# Redesigning a minibinder against a Legionella integrase

The target is a Legionella integrase, possibly a single domain of it: MPKALIAVLWKQLSDIYESRFTREHGESDASGVWYQALNDLSRDDLRHGLYALYRDIRFETWPPNCTQFRHLCLKRTGEGIPTVHEAFREVQAHLLSPKRTRWSHRVVKHALARTGVVFMDKAAVHQSFAVFKSVYEALCQQLAEGVLLAEVPEEALLPVRTRSKPIPNLQSLLRRA

The starting minibinder has 74 residues: MPLSVDEMMERGRQRYREMVASGEVSEAEMRAEAEDPDVSEEELEARIPVLALLQTGEITISQAHDLLDAYLAQ

The predicted pose of the binder on its target:
């Protein structure tokens, strides 16, 4: 995450809370504590945190600290719903070793099925994360609106490697490339 | 020059050690993510550095499978 996004966030929090934020936290993230707390988050994560902030009664009058804001960025509606980062790690582990996967929530497997196992297999991780995150956040929003998720066919979740056994000649070609 | 299978595995072990040292993951978390009741302890220990390479974004899922297959075939 670029440091410049912390400055944007700072201005937005200052506009919302005025002196209640600036008196406690100053005019900038001079100590770098907010950057340290948020540096692994995406622009979309920060946007989600601001969205969630407006809907949380705890912060109606008083601003969150950096840890509370991080939790808002990662929290999705509904109990037991993993963060997008937790969900993505579950998907990565599943795609490497699919047997006896225990999904932490059904929304994770829906996000994988919609993102697509073929895409996940080949894409660079930063690209697959960006697409997965977009899908995951949309599904979590649908859950918050009361949309019921249909059952996902197990076929849609099978890793590419387990759908067909590797051909020895293919692996030999990869070694020579 | 592409890295050898053994060089990639050592890079994965280095990434794993860095991730544990930074607190990004615990050893218990990585081991739990790598576990599969049908794999040997040898394969489990190989899966951990491959997962580290995957989680740091250095390889794709397809490459992770290829790396594991090549390493375990030696």
């Amino acid at each position: 995450m670029p440091k410049a996004l912390i400055a944007v966030l700072w201005k937005q929090l200052s506009d919302i809370y005025e002196s209640r934020f600036t008196r406690e936290h100053g005019e900038s993230d001079a100590s770098g504590v907010w950057y340290q707390a948020l540096n692994d988050l995406s622009r979309d994560d920060l946007r989600h945190g601001l969205y969630a902030l407006y809907r949380d009664i705890r912060f109606e009058t008083w601003p969150p600290n950096c840890t509370q804001f991080r939790h808002l960025c990662l929290k999705r509606t509904g109990e037991g719903i993993p963060t997008v980062h937790e969900a993505f790690r579950e998907v990565q582990a599943h795609l490497l070793s699919p047997k006896r996967t225990r999904w932490s929530h059904r929304v994770v497997k829906h996000a994988l099925a919609r993102t697509g196992v073929v895409f996940m297999d080949k894409a660079a991780v930063h690209q697959s994360f960006a697409v997965f995150k977009s899908v995951y956040e949309a599904l979590c929003q649908q859950l918050a609106e009361g949309v019921l998720l249909a059952e996902v066919p197990e076929e849609a979740l099978l890793p590419v490697r387990t759908r067909s056994k590797p051909i020895p000649n293919l692996q030999s070609l990869l070694r020579r490339a | 020059m592409p890295l050898s299978v053994d060089e990639m595995m050592e890079r994965g072990r280095q990434r794993y050690r860095e991730m544990v040292a930074s607190g990004e993951v615990s050893e218990a978390e990585m081991r739990a993510e790598a576990e599969d009741p049908d794999v040997s302890e040898e394969e489990l220990e190989a899966r951990i550095p491959v997962l580290a390479l995957l989680q740091t974004g250095e390889i794709t899922i397809s490459q992770a499978h290829d790396l594991l297959d090549a390493y375990l075939a030696q």

The site on the target centers on a helix carrying Arg89, Gln92 and the nonpolar Ala93, Leu95 and Leu96. A loop follows, from Ser97 to the basic Lys99 and Arg100. The segment from Met120 to Val125, along with Arg161 and Arg163, completes the surface. The binder meets it with helices 2, 3 and 4 and the loop after helix 2.

All structures and binding effects described here are computed predictions, not laboratory measurements. Each step alters the binder and is compared with the baseline, the best design up to that point.

## Step 1: Leu54→Gln and Thr60→Asp

Binder Leu54, in helix 3, rests against target Gln92 and hydrogen-bonds to it through the backbone. Thr60, in a loop, grazes target residues Asp121 to Ala124. With glutamine and aspartate in their places, the design ranks far worse and is discarded. It cannot be placed reliably on the target, so its contacts offer no explanation, though losing leucine's nonpolar surface may contribute.

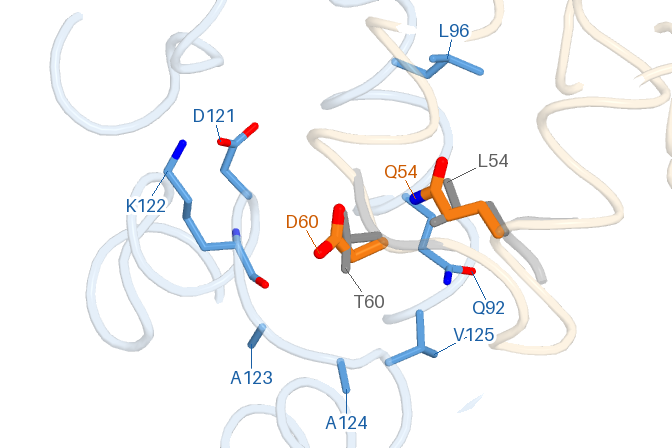
Leu54→Gln and Thr60→Asp overlaid on the baseline pose near target Gln92 and Asp121, with old side chains gray, new ones orange and target residues blue. The close-ups each come from a single predicted structure, whose polar contacts are dashed; the description keeps to bonds found in a majority of the models.

## Step 2: Glu35→Arg and Arg47→Lys

Binder loop residue Glu35 only brushes target Ser97, while Arg47 in helix 3 hydrogen-bonds to that serine and the target's Leu96 backbone. Predicted binding is stronger, and both changes enter the baseline. Lys47 keeps the Ser97 bond, and Arg35 has no lasting contact. Binder Ala34 and Asp36 gain hydrogen bonds to target Ser97 and Lys99, respectively, suggesting that the pair lets the loop settle more closely.

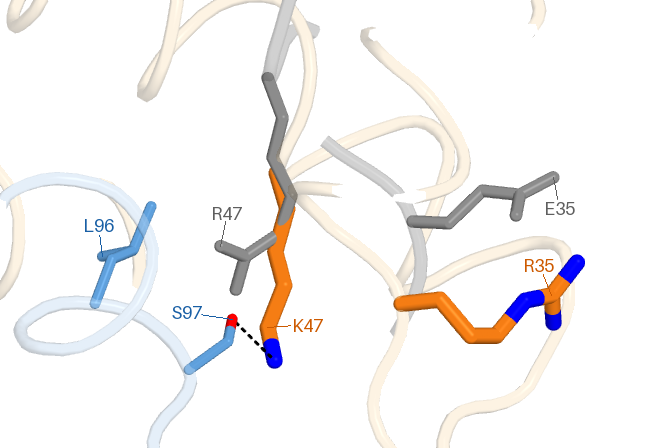
Glu35→Arg and Arg47→Lys with target Leu96 and Ser97.

## Step 3: Gln55→Ser

Gln55, in binder helix 3, lies against target Arg89. Predicted affinity decreases sharply with serine, so glutamine stays. Ser55 scarcely reaches target Arg89 and Gln92, and binder Ala34 loses its hydrogen bond. Both side chains are polar, so the likely problem is length.

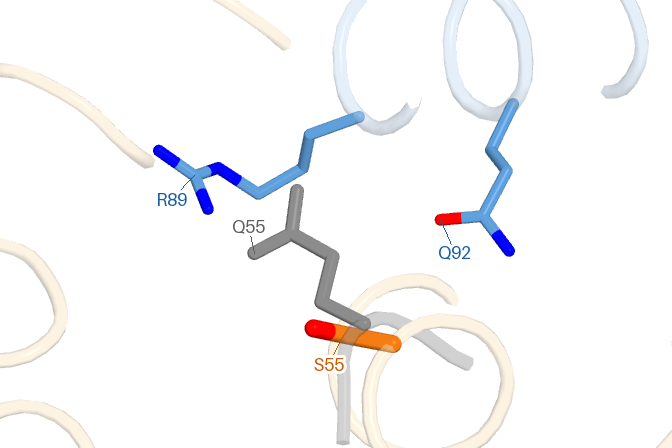
Gln55→Ser with target Arg89 and Gln92.

## Step 4: Thr60→His

Binder Thr60 sits at the edge of the target's Asp121 to Ala124 segment. The histidine variant ranks worse and is dropped. His60 contacts target Lys122 and bonds to the Ala123 backbone, but the binder shifts and its Ser62 loses hold of target Asp121. The new contacts may be worth less than those they displace.

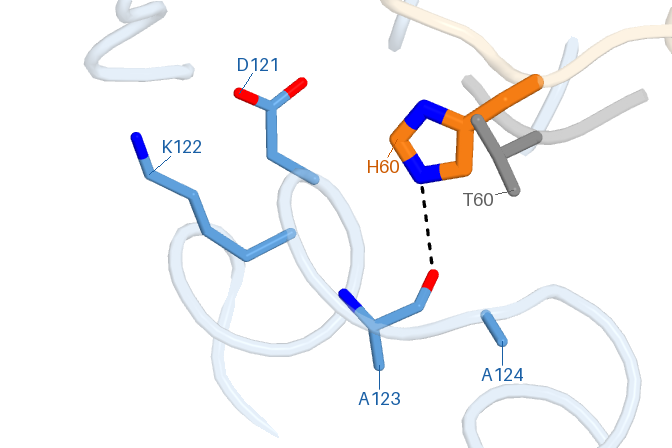
Thr60→His with target Asp121 through Ala124.

## Step 5: Ser62→Asp and Ala64→Asn

In binder helix 4, Ser62 lies against target Asp121, their backbones hydrogen-bonded, and Ala64 skims target Leu96. Predicted binding is much weaker, and the baseline stands. Asn64 contacts Leu96, while Asp62 keeps the backbone bond and forms a salt bridge with target Lys122. However, it also puts negative charge beside Asp121, and repulsion may help explain why the pose shifts.

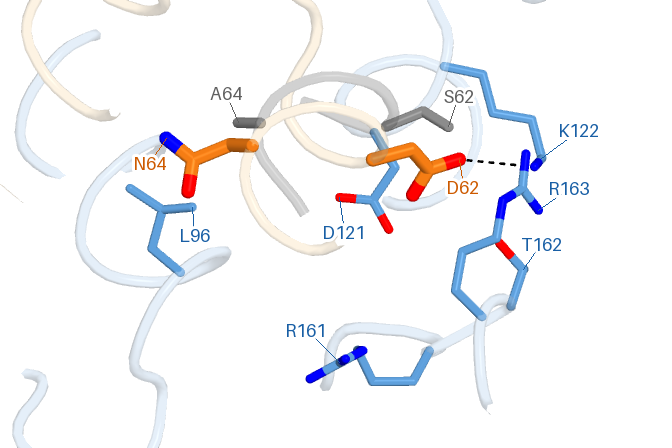
Ser62→Asp and Ala64→Asn with target Leu96, Asp121 and Lys122.

## Step 6: Leu54→Arg and His65→Asp

Binder Leu54 contacts target Gln92. His65, in helix 4, lies against target Leu96 and Arg161 and hydrogen-bonds to the Leu95 backbone. The variant ranks far worse and is rejected. No dependable bound arrangement emerges. Burying charges near the target's leucines is plausibly costly, though either change could be responsible.

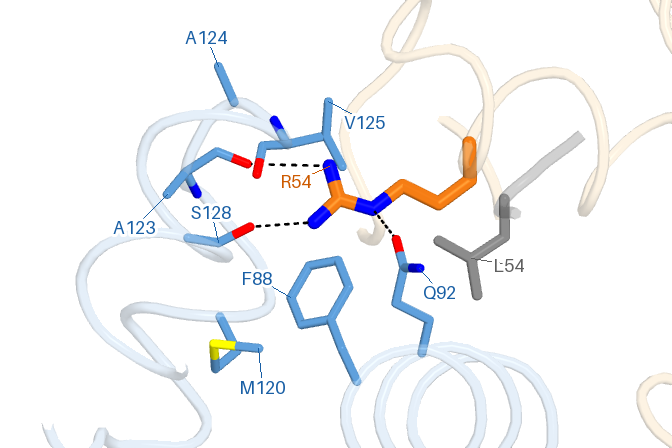
Leu54→Arg with target Phe88, Gln92, Met120 and Val125.

## Step 7: Leu3→Trp and Asp66→Tyr

Leu3, near the binder's amino terminus, has no persistent target contact, while Asp66 in helix 4 forms a salt bridge with target Arg161. Predicted affinity decreases, and neither change is kept. Trp3 grazes target Gln171, and Tyr66 trades the salt bridge for contact with target Ile167. Aromatic bulk may fit poorly at either position, but the contacts do not settle the cause.

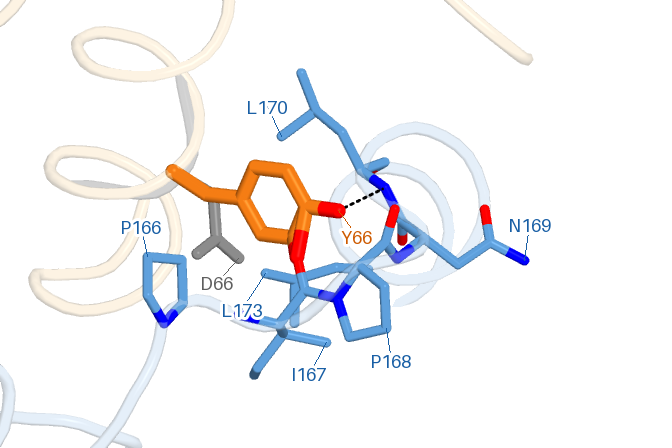
Asp66→Tyr near target Ile167, with the old binder overlaid on the new pose.

## Step 8: Ile61→Leu and His65→Leu

Binder Ile61, in helix 4, nestles against target Leu95 and Asp121, a turn from where His65 meets target Leu95, Leu96 and Arg161. The double leucine variant ranks far worse and is set aside. Leu61 keeps the same partners, but Leu65 retains only Arg161. This points toward the loss of histidine, although the altered branching at position 61 could also matter.

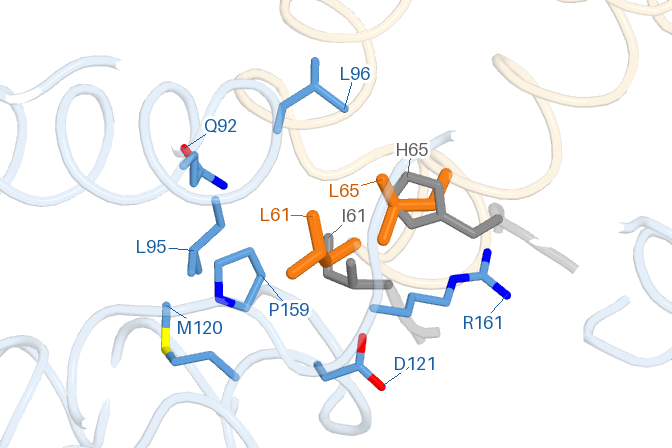
Ile61→Leu and His65→Leu with target Leu95, Leu96, Asp121 and Arg161.

## Step 9: Val25→Gln and Asp36→Ile

Both positions lie in binder loops. Val25 lightly touches target Arg89, and Asp36 rests on target Ser97 and Lys99, bonding to the latter's backbone. Predicted binding weakens, leaving the baseline unchanged. Gln25 remains peripheral, and Ile36 only skims target Ser97 and Arg100. An isoleucine side chain cannot hydrogen-bond, so it probably suits this polar loop less well.

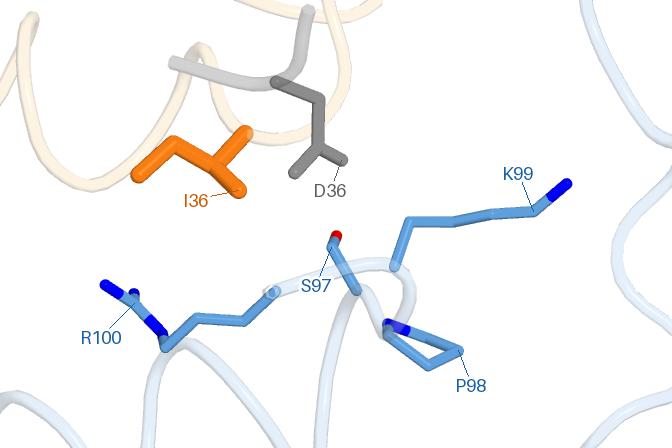
Asp36→Ile with target Ser97 through Arg100.

## Step 10: Val5→Lys and His65→Phe

Val5, in binder helix 1, brushes target Leu173 and Leu174, while His65 bonds to the target's Leu95 backbone. Predicted affinity falls steeply, and the pair is discarded. Lys5 finds no regular partner. Phe65 spreads across target Leu95, Leu96 and Arg161 to Arg163, but its ring lacks histidine's hydrogen-bonding nitrogens. Broader packing apparently fails to compensate for what the pair removes.

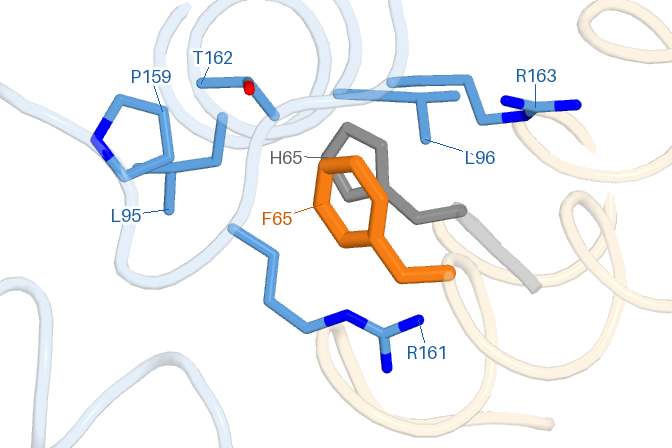
His65→Phe with target Leu95, Leu96 and Arg161 through Arg163.

## Step 11: Leu51→Gln and His65→Arg

Leu51, in binder helix 3, covers target Ala93 and Leu96, sharing the latter with binder His65. This variant ranks far worse and is not kept. Arg65 preserves the bond to target Leu95 and pairs with target Asp121, but Gln51 largely withdraws and the pose shifts. The hydrogen bond alone seems insufficient when packing around Leu96 is lost.

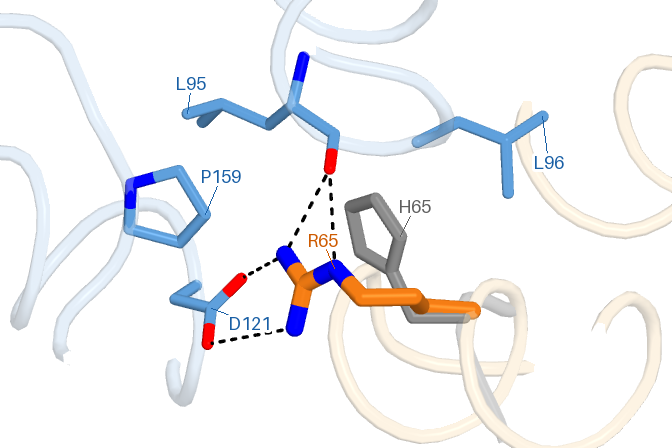
His65→Arg near target Leu95, Leu96 and Asp121, with the old binder overlaid on the new pose.

## Step 12: Ala34→Val

Ala34, in binder helix 2, hydrogen-bonds through its backbone to target Ser97. Predicted affinity increases, and Val34 joins the baseline. The bond persists, and binder Glu33 and Thr60 gain contact with target Ala93 and Lys122, respectively, although binder Asp36 loses some contacts. Valine acquires no new partner, so its benefit is probably indirect, through the seating of its neighbors.

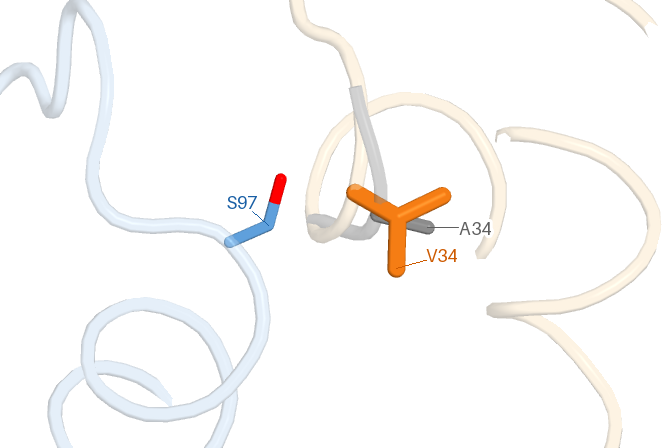
Ala34→Val near target Ser97, with the old binder overlaid on the new pose.

## Step 13: Asp38→Glu

Binder loop residue Asp38 makes only glancing contact with target Lys99. The glutamate variant ranks about the same, so aspartate remains. Glu38 has no consistent target contact, which suggests that this position now contributes little.

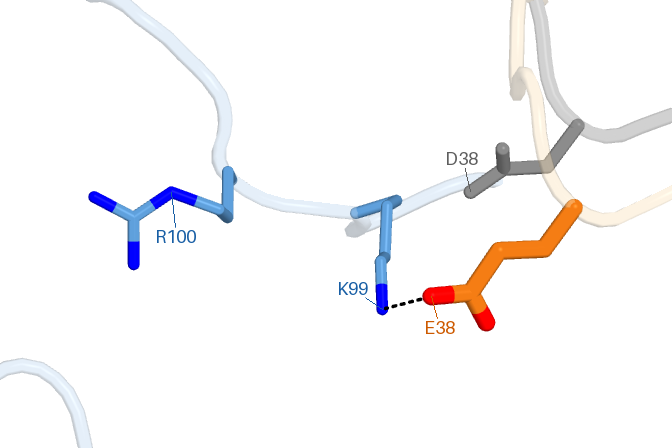
Asp38→Glu with target Lys99 and Arg100.

## Step 14: Ser62→Thr

Binder Ser62 sits backbone to backbone with target Asp121. Predicted binding is weaker with threonine, and serine stays. Thr62 adds hydrogen bonds to Asp121, yet binder Thr60 and Ile61 lose contact with target Lys122 and Met120, respectively. The extra methyl group may crowd a close junction.

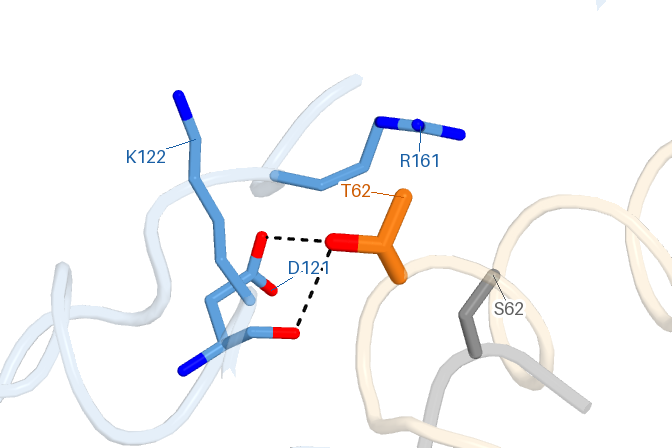
Ser62→Thr with target Asp121, Lys122 and Arg161.

## Step 15: Glu33→Arg and Pro37→Glu

At this stage Glu33, in binder helix 2, forms a salt bridge with target Arg55 and touches target Ala93. Loop residue Pro37 leans on target Arg100. The variant ranks better and becomes the baseline. In a shifted pose, Glu37 contacts target Lys99 and Arg100, and binder Asp36 bonds to both their backbones. Arg33 lies near the like-charged target Arg89, so a closer loop fit may outweigh some repulsion. Neither change can be credited alone.

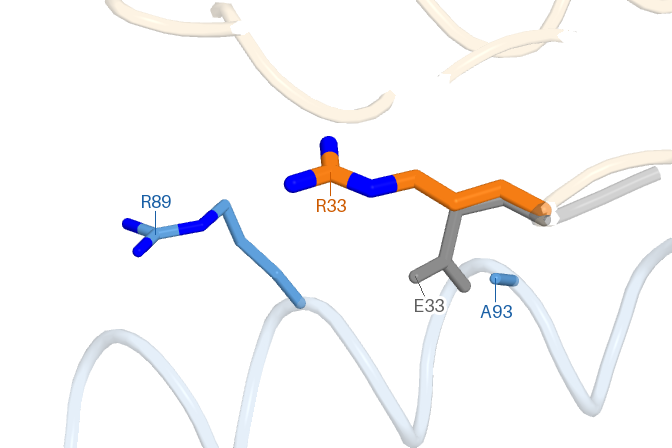
Glu33→Arg near target Arg89 and Ala93, with the old binder overlaid on the new pose.

## Step 16: Asp36→Glu and Leu54→Gly

Binder Asp36 engages target Ser97, Lys99 and Arg100, and Leu54 rests on target Gln92. Predicted binding is far weaker, so both changes are dropped. Glu36 keeps most loop contacts but loses the Arg100 bond. Gly54 retains the backbone bond to Gln92 with no side chain to pack there. Glycine also tends to destabilize helices, making it a likely contributor.

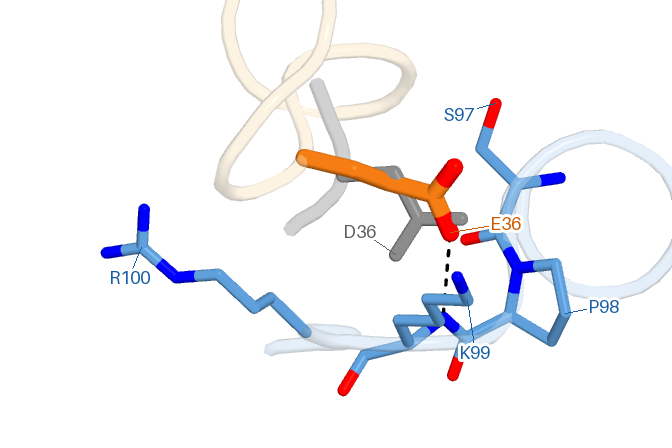
Asp36→Glu near target Ser97 through Arg100, with the old binder overlaid on the new pose.

## Step 17: Val34→Tyr and His65→Ala

Binder Val34 bonds to target Ser97, and His65 spans target Leu95, Leu96 and Arg161. Predicted affinity decreases greatly, and the baseline holds. The pose shifts, Tyr34 only grazes target Ala93 and Ser97, and Ala65 keeps just Arg161. Excess bulk at one position and too little at the other may both disturb the fit.

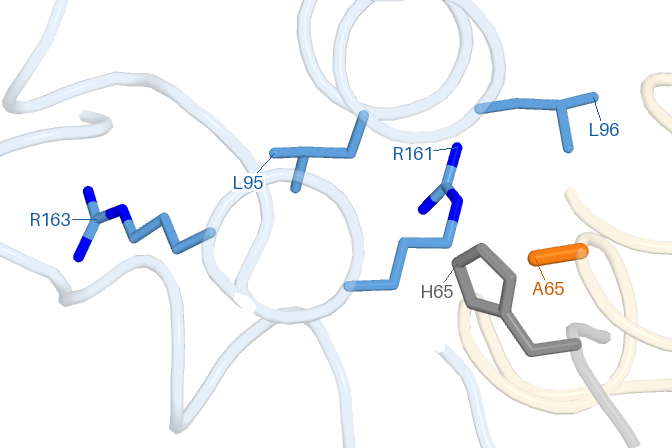
His65→Ala with target Leu95, Leu96, Arg161 and Arg163.

## Step 18: Asp66→Glu

Binder Asp66 forms a salt bridge with target Arg161. Predicted binding is essentially unchanged with glutamate, and aspartate is retained. Glu66 makes no stable target contact, so this salt bridge appears dispensable.

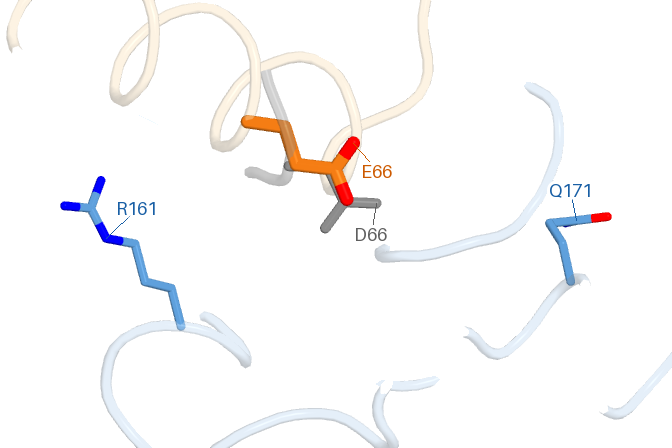
Asp66→Glu with target Arg161 and Gln171.

## The design with Glu33→Arg, Ala34→Val, Glu35→Arg, Pro37→Glu and Arg47→Lys

The best design overall, reached in step 15, is: MPLSVDEMMERGRQRYREMVASGEVSEAEMRARVRDEDVSEEELEAKIPVLALLQTGEITISQAHDLLDAYLAQ

It combines the changes from steps 2, 12 and 15, ranks far better than the start, and has a confidently predicted interface.

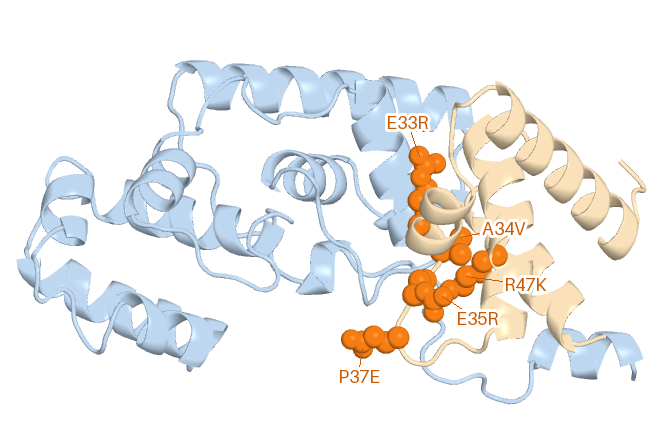
The final complex, with the target pale blue, the binder pale orange and side chains that differ from the start as orange spheres.

## What the predictions favor

The predictions favor a snug, largely nonpolar core against the target helix. Binder Val50 and Leu51 cover target Leu96, Leu54 meets target Gln92, and Ile61 fits against target Leu95 and Met120. Binder position 55 favors glutamine's reach toward target Arg89, and position 62 a small serine beside target Asp121. Binder His65 combines ring packing with a hydrogen bond to the target backbone. Every variant replacing His65 or Leu54 ranks far worse, although each carries a second change.

The gains arise around the target's Ser97 to Arg100 loop. Here the favored binder has valine at 34, keeps the hydrogen-bonding Asp36, and carries Arg35 with Lys47 and Arg33 with Glu37, each supported only as a pair. Binder positions 38 and 66 accept either acidic residue.

The predictions argue against shortening Gln55 or enlarging Thr60 or Ser62. Less directly, they argue against polar replacements for the binder's core leucines, glycine at 54 and a nonpolar residue at 36. An added hydrogen bond or salt bridge appears to offer little if it unseats the packing around it.